# Substitutions in a minibinder against dTDP-4-dehydrorhamnose 3,5-epimerase

The surface covered by the binder consisted of beta strands and adjoining loops of a bacterial dTDP-4-dehydrorhamnose 3,5-epimerase, where hydrophobic side chains lay among charged ones. All structures and effects described here were computed, and none came from a binding measurement.

Target sequence: MRFETTSLTDALIIHPVLHQDERGSFSRVFCAETFRAHGLRDVFPQTNHSTNLTRGTLRGMHFQNAPNAEVKLVRAVHGAIFDVIIDLRPDSPSLGKWQGFELSDTNRHILYVPEGFAHGFQTLTDGAEVTYQVSHPYVPGAEGGVRWDDPAFAIDWPLPVSVISAKDREWPFWQG

Starting binder of 73 residues: NLSNLTADMREFVSLYEQLKRAEARSSGGGEISDDYSSDEGNTLEAQLRRRIRRLKWQMKYAVYDEQERRRRQ

The two are predicted to dock like this:
């Protein structure tokens, strides 16, 4: 697997190696030894899966507060999403900046989201399915977020929002 | 829908030509990436790149969704 830097410090795009034959393909999407060798988090005790019926579905922008902060490994297993991360770490050279990524069942890209980032996505296809591994389990009461349409970030979402939860519409604006 | 795809392709060509003209005047140039960030700013070139990227995705994923519908039939 190959690790590519992004415009946000410590966030990476991971390119798995595909081994193809007449049955389809095989790829390793996580390897603790490889991640450890690159100085990355190597323990992910929880894996989550979402199904998204309608193109334009938006989820985010989510994080879990310290001391329960999490690293995420995010990939689209069916269809495509526009995945957005925001660096919210107070001492980061990329604080307050965001980057968006096309993640799809075609490009097979995996996004490594460090602790202290907010994360969300908008689906680009109907029926998009997203899997993400997290380095810390869900803790009730530790969940936080910032608003998807916060003018401080001015995230350039590619589609009109079709479906969004009440909770995701009501996150606070970021207070810099 | 093929008629929507033809109109989208015409718009894509028009936006791409506008971008090329804007880049020539500024002595700039760049690739249109599928990834983009807050660092792009709001110049005319940046706005054109974002419009082109969105339209490319609209066309790409209209084809994808149509192919998926056919597989389910």
């Amino acid at each position: 697997m190959r690790f590519e830097t992004t415009s946000l410090t410590d966030a990476l795009i991971i390119h798995p190696v595909l081994h193809q034959d007449e049955r389809g393909s095989f790829s390793r999407v996580f390897c603790a030894e490889t991640f450890r060798a690159h100085g990355l988090r190597d323990v992910f005790p929880q894996t989550n899966h979402s199904t998204n019926l309608t193109r334009g579905t938006l989820r985010g922008m989510h994080f879990q507060n310290a001391p329960n902060a999490e690293v995420k490994l995010v990939r689209a297993v069916h269809g495509a999403i526009f995945d957005v991360i925001i660096d919210l770490r107070p001492d980061s050279p990329s604080l307050g900046k965001w980057q968006g990524f096309e993640l799809s069942d075609t490009n097979r890209h995996i996004l490594y989201v460090p602790e202290g980032f907010a994360h969300g996505f908008q689906t680009l296809t109907d029926g998009a399915e997203v899997t993400y591994q997290v380095s810390h389990p869900y803790v009730p009461g530790a969940e936080g977020g910032v608003r998807w349409d916060d003018p401080a970030f001015a995230i350039d979402w590619p589609l009109p929002v079709s479906v969004i939860s009440a909770k995701d519409r009501e996150w606070p604006f970021w207070q810099g | 829908n093929l008629s929507n795809l033809t109109a989208d392709m015409r718009e894509f060509v028009s936006l791409y030509e506008q971008l090329k003209r804007a880049e020539a005047r500024s002595s700039g140039g760049g690739e249109i990436s599928d990834d983009y960030s807050s660092d792009e700013g709001n110049t005319l070139e940046a706005q054109l790149r974002r419009r082109i990227r969105r339209l490319k995705w609209q066309m790409k994923y209209a084809v994808y969704d149509e192919q998926e519908r056919r597989r389910r039939q």

A binder loop ran along a target strand, its Tyr36 and Ser38 making backbone hydrogen bonds with target Gly100 and Trp98. The binder's second helix laid Trp57 and Tyr61 over a patch that included target Ala80, Phe82 and Leu124, with salt bridges on either side.

(1) The first candidate changed tyrosine 64 to phenylalanine in the second helix. The tyrosine had packed against target Gly79, Asp105 and Thr125, hydrogen bonding to the Gly79 backbone and to Asp105. This binder was predicted to stick about as well as the starting design, which was retained. Phe64 lay against target His78, Gly79 and Thr125 without those hydrogen bonds, suggesting that the hydroxyl added little or that the new packing compensated.

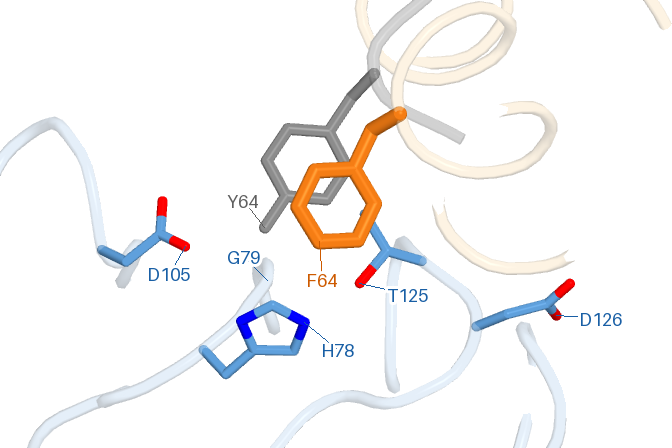
Tyrosine 64 to phenylalanine near target Gly79 and Asp105, with the old side chain gray, the new one orange and target residues blue. Here and below, any dashes link polar atoms that lie close in one sampled model; a bond that most other predictions lack is treated as absent in the text.

(2) Aspartate 35 was changed to asparagine in the loop, where it had touched target Phe101 and hydrogen bonded to the backbone of target Glu102. With this substitution made, binding was expected to be better, and the candidate became the best design so far. Asn35 kept both contacts and added a backbone hydrogen bond to target Gln99. A neutral amide may have settled more easily beside a strand carrying a glutamate.

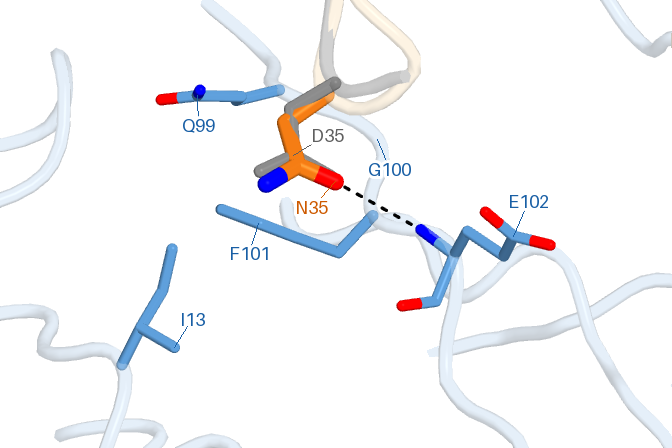
Aspartate 35 to asparagine, with target Gln99, Phe101 and Glu102.

(3) The neighboring aspartate 34, which had rested against the like-charged target Glu102, was changed to glutamine. Following this substitution, predicted binding was reduced. Gln34 found no lasting partner, and hydrogen bonds from binder Asn35 to target Gln99 and binder Glu68 to target His78 disappeared. These losses may have outweighed any relief of repulsion.

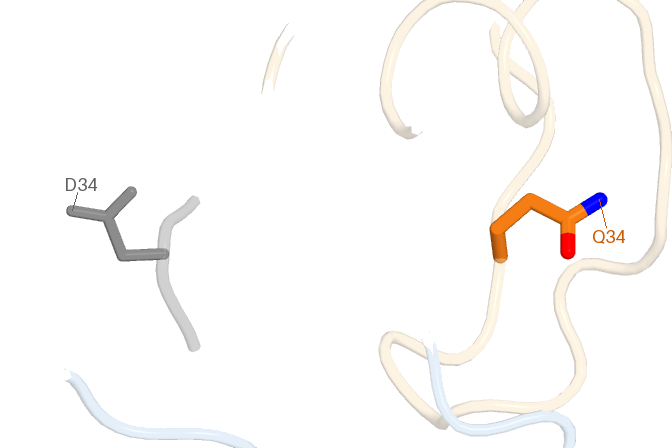
Aspartate 34 to glutamine, with the old binder superimposed on the new pose.

(4) This candidate combined asparagine 42 to serine with lysine 60 to tyrosine. The loop asparagine had made no persistent target contact, whereas the helical lysine had formed a salt bridge with target Glu102. With both in place, the target was predicted to be held more weakly. Ser42 remained unengaged, Tyr60 only grazed target Thr106, and the bond from binder Asn35 to target Gln99 was lost. The missing salt bridge was a plausible cause, although neither substitution was tested alone.

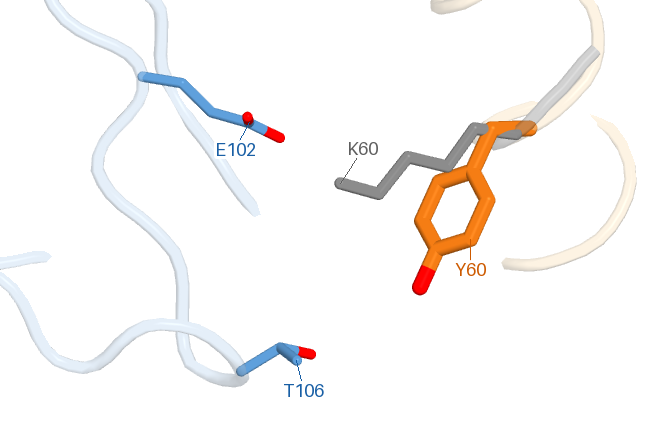
Lysine 60 to tyrosine, with target Glu102 and Thr106.

(5) Glutamate 68, which had hydrogen bonded to target His78 from late in the second helix, was changed to aspartate. The prediction was a probable improvement, and the substitution was carried forward with Asn35. Asp68 kept the bond, perhaps at a lower cost in flexibility because its side chain was shorter. Binder Glu40 also came near the like-charged target Asp156, which offered no explanation for the gain.

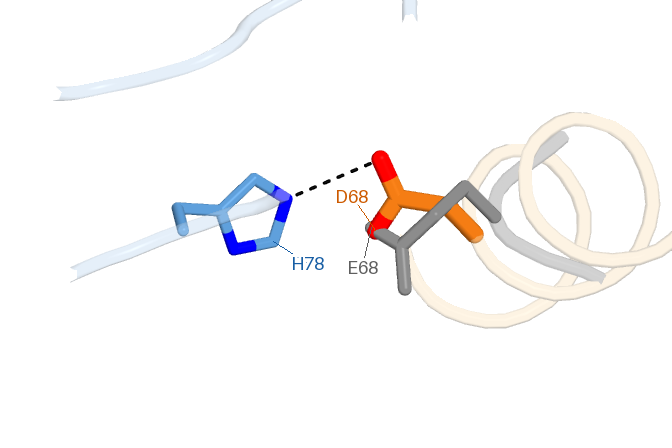
Glutamate 68 to aspartate, with target His78.

(6) Aspartate 34, still beside target Glu102, was changed to leucine. The binder bearing it was predicted to stick less well than the best design so far. Leu34 packed against the same glutamate without the repulsion, so the contacts left the decline unexplained.

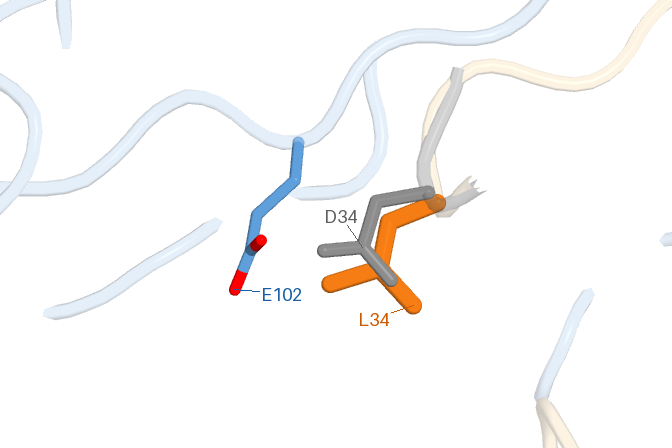
Aspartate 34 to leucine, with target Glu102.

(7) Arginine 53, which had only brushed target Asp156 from the second helix, was changed to lysine. Once this was done, binding was expected to be far poorer. Lys53 formed a salt bridge with that aspartate, but the binder shifted and its Asn35 lost contacts with target Gln99 and Phe101. The new ion pair may have come at the expense of the loop's fit.

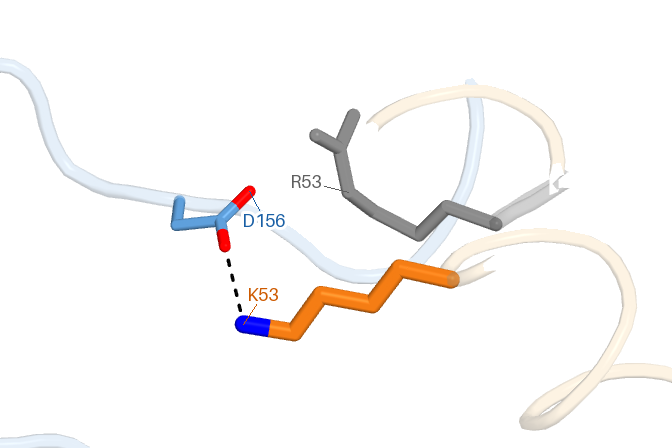
Arginine 53 to lysine near target Asp156, with the old binder superimposed on the new pose.

(8) Serine 37, which had lain against target Gln99, was changed to tryptophan. Following this substitution, computed binding fell sharply. Trp37 took over the contacts of binder Tyr36 with target Phe82, Trp98, Gly100 and Asp156, while the tyrosine moved to target Gln99 and Phe101. The large ring appeared to have pulled the loop out of register by one residue.

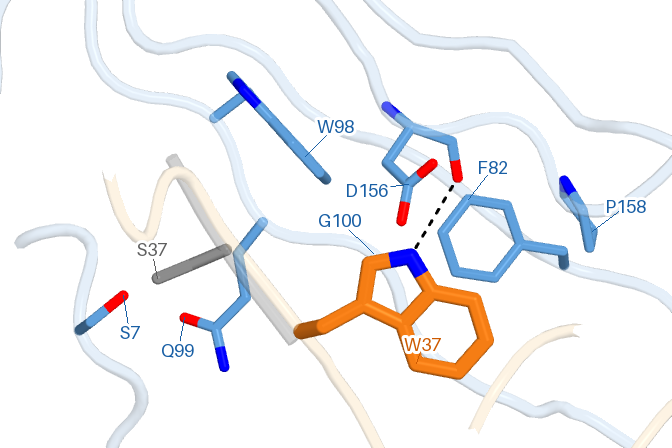
Serine 37 to tryptophan, with target Phe82, Trp98, Gly100 and Asp156.

(9) Aspartate 34 to leucine was paired with tryptophan 57 to phenylalanine. The aspartate had touched target Glu102, and the tryptophan had covered target Phe82, Glu102, Leu124 and Pro158. Had the pair been adopted, the target would have been held more weakly, as modelled. Both new residues kept those packing partners, and binder Tyr61 gained packing against target Glu102, but binder Arg54 lost its hydrogen bond to the backbone of target Trp157. The leucine, already unfavorable alone, may have accounted for the decline.

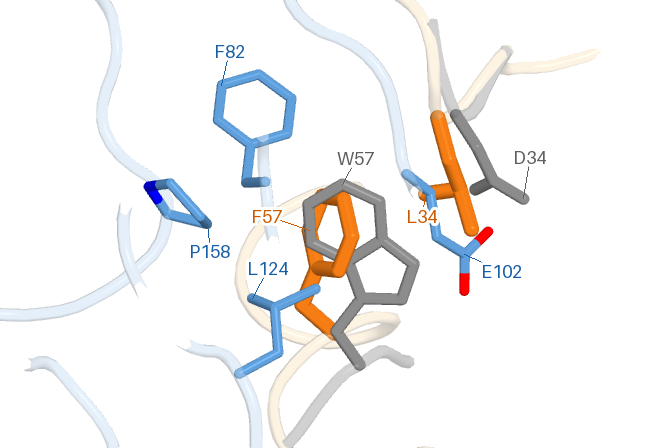
Tryptophan 57 to phenylalanine and aspartate 34 to leucine, with target Phe82, Glu102, Leu124 and Pro158.

(10) Asparagine 1 was changed to aspartate and, in the first helix, threonine 6 to proline. Only the asparagine had reached the target, lightly, at Arg55. The computed effect was a probable impairment. Neither new residue engaged the target. Proline may have disturbed the helix, but the two effects were not separated.

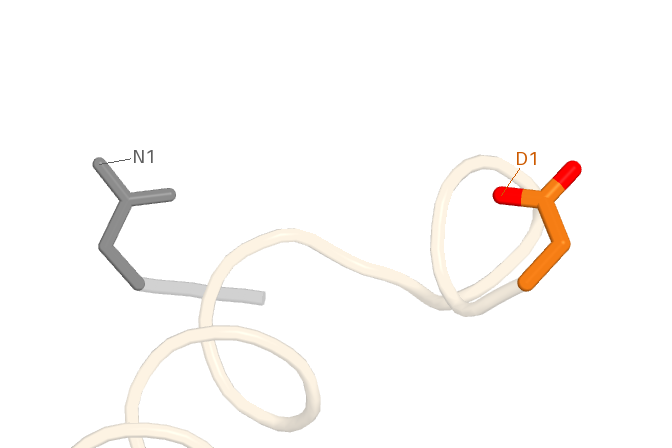
Asparagine 1 to aspartate, with the old binder superimposed on the new pose.

(11) Glycine 28, a loop residue without a stable target partner, was changed to threonine. The resulting binder was predicted to stick about as well as the best design so far and was not kept. Thr28 also stayed clear of the target, which probably explained the tolerance.

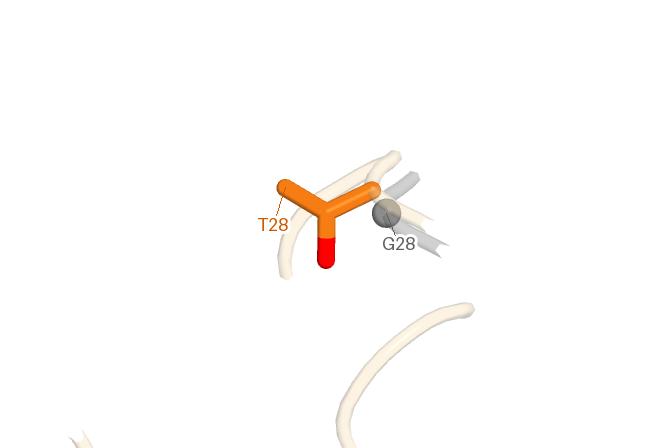
Glycine 28 to threonine, with no target residue near enough to show.

(12) Tyrosine 16, in the first helix and outside the interface, was changed to glutamine. With this change made, binding was expected to be much poorer. Gln16 was likewise out of contact, so the interface gave no explanation. The aromatic ring may have supported the binder's own fold.

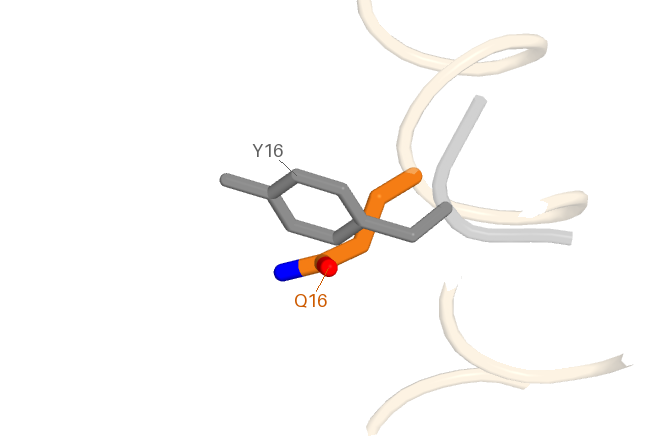
Tyrosine 16 to glutamine, with no target residue within range.

(13) Asparagine 35, which had touched target Phe101 and hydrogen bonded with target Gln99 and Glu102, was changed to tyrosine. Predicted binding was reduced afterwards. Tyr35 lay against target Ile13, Gln99 and Phe101 but made neither hydrogen bond, suggesting that broader packing did not replace polar contacts along the strand.

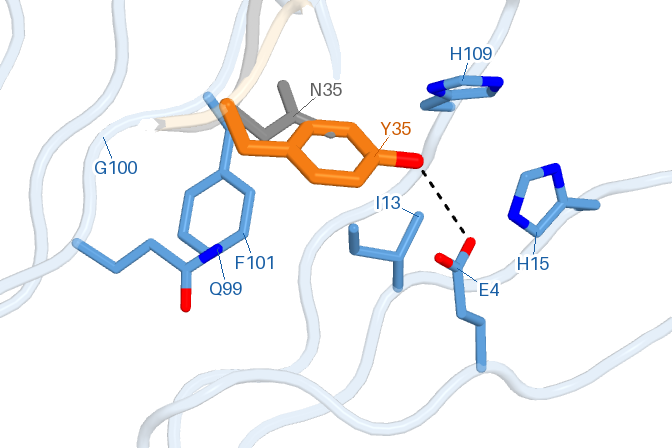
Asparagine 35 to tyrosine, with target Ile13, Gln99 and Phe101.

(14) Tryptophan 57 and tyrosine 64 were each changed to arginine. The former had covered the patch around target Phe82, and the latter had met target Gly79, Asp105 and Thr125. Had these been adopted, the predicted hold on the target would have been far weaker. The binder could not be placed reliably, leaving its contacts unknown. Charged, flexible side chains probably replaced the aromatic packing poorly, though neither could be blamed individually.

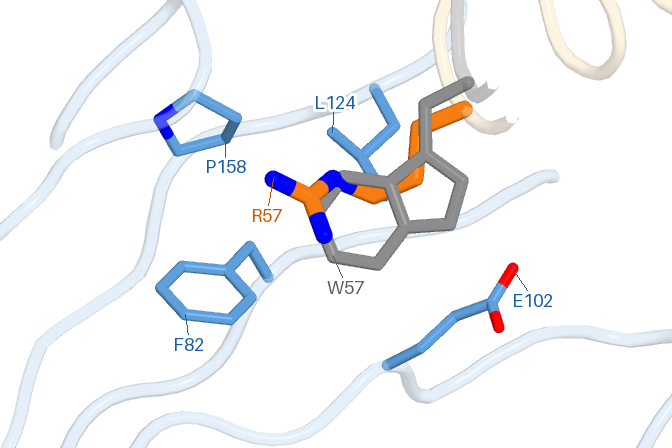
Tryptophan 57 to arginine, superimposed on the earlier design's pose, with target Phe82, Glu102, Leu124 and Pro158.

(15) Aspartate 34 to methionine, beside target Glu102, was combined with tryptophan 57 to phenylalanine, over target Phe82, Glu102, Leu124 and Pro158. The prediction was a probable improvement, and both were kept. Phe57 retained the tryptophan's partners, while Met34 skimmed target Phe82, Gly100 and Glu102. Contacts elsewhere changed as in candidate 9, which differed only in having Leu34. Methionine was therefore preferred to leucine in this setting, perhaps because its unbranched chain fitted more easily; Phe57 was never tested alone.

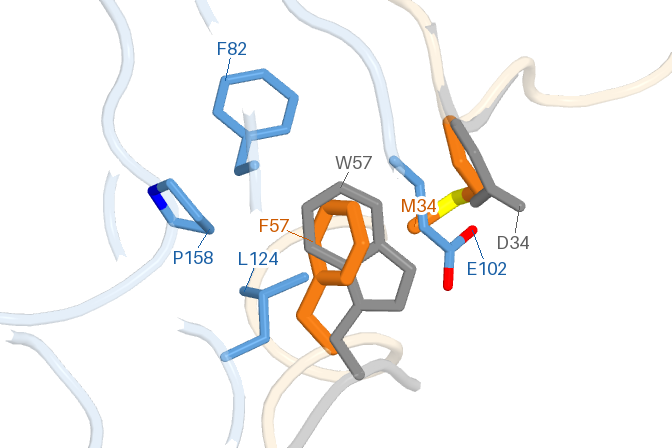
Tryptophan 57 to phenylalanine and aspartate 34 to methionine, with target Phe82, Glu102, Leu124 and Pro158.

Candidate 15, carrying Met34, Asn35, Phe57 and Asp68, was the best overall. Its interface was modelled with confidence, and its predicted binding was far better than that of the starting design.

Final sequence: NLSNLTADMREFVSLYEQLKRAEARSSGGGEISMNYSSDEGNTLEAQLRRRIRRLKFQMKYAVYDEQDRRRRQ

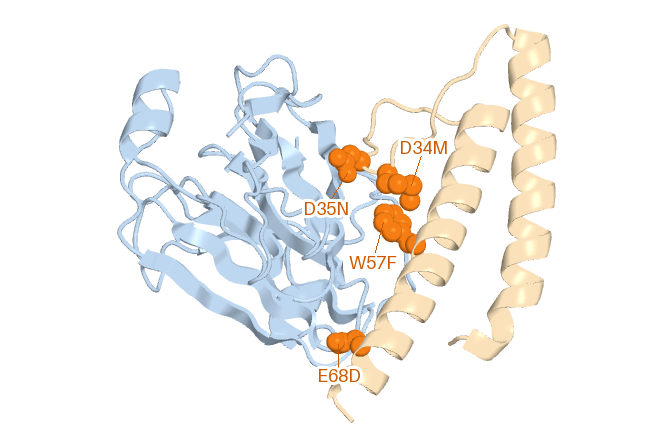
The final complex, with the target pale blue, the binder pale orange and the substituted side chains as orange spheres.

The predictions favored a binder whose loop stayed in register with the target strand, with a small neutral amide at position 35, tyrosine at 36 against target Phe82 and Trp98, and small residues at 37 and 38. On the second helix they favored aromatic rings at 57, 61 and 64, the last with or without its hydroxyl, and a short acid at 68 facing target His78. Around these, binder Asp39, Arg54, Lys60 and Asp65 paired with target Lys97, Asp156, Glu102 and Arg55, respectively, although of those four only Lys60 was varied. Methionine at 34 was favored together with Phe57. The predictions disfavored glutamine or leucine at 34, bulky rings at 35 or 37, lysine at 53, arginines at 57 and 64 together, and glutamine in place of Tyr16, even though that residue lay outside the interface.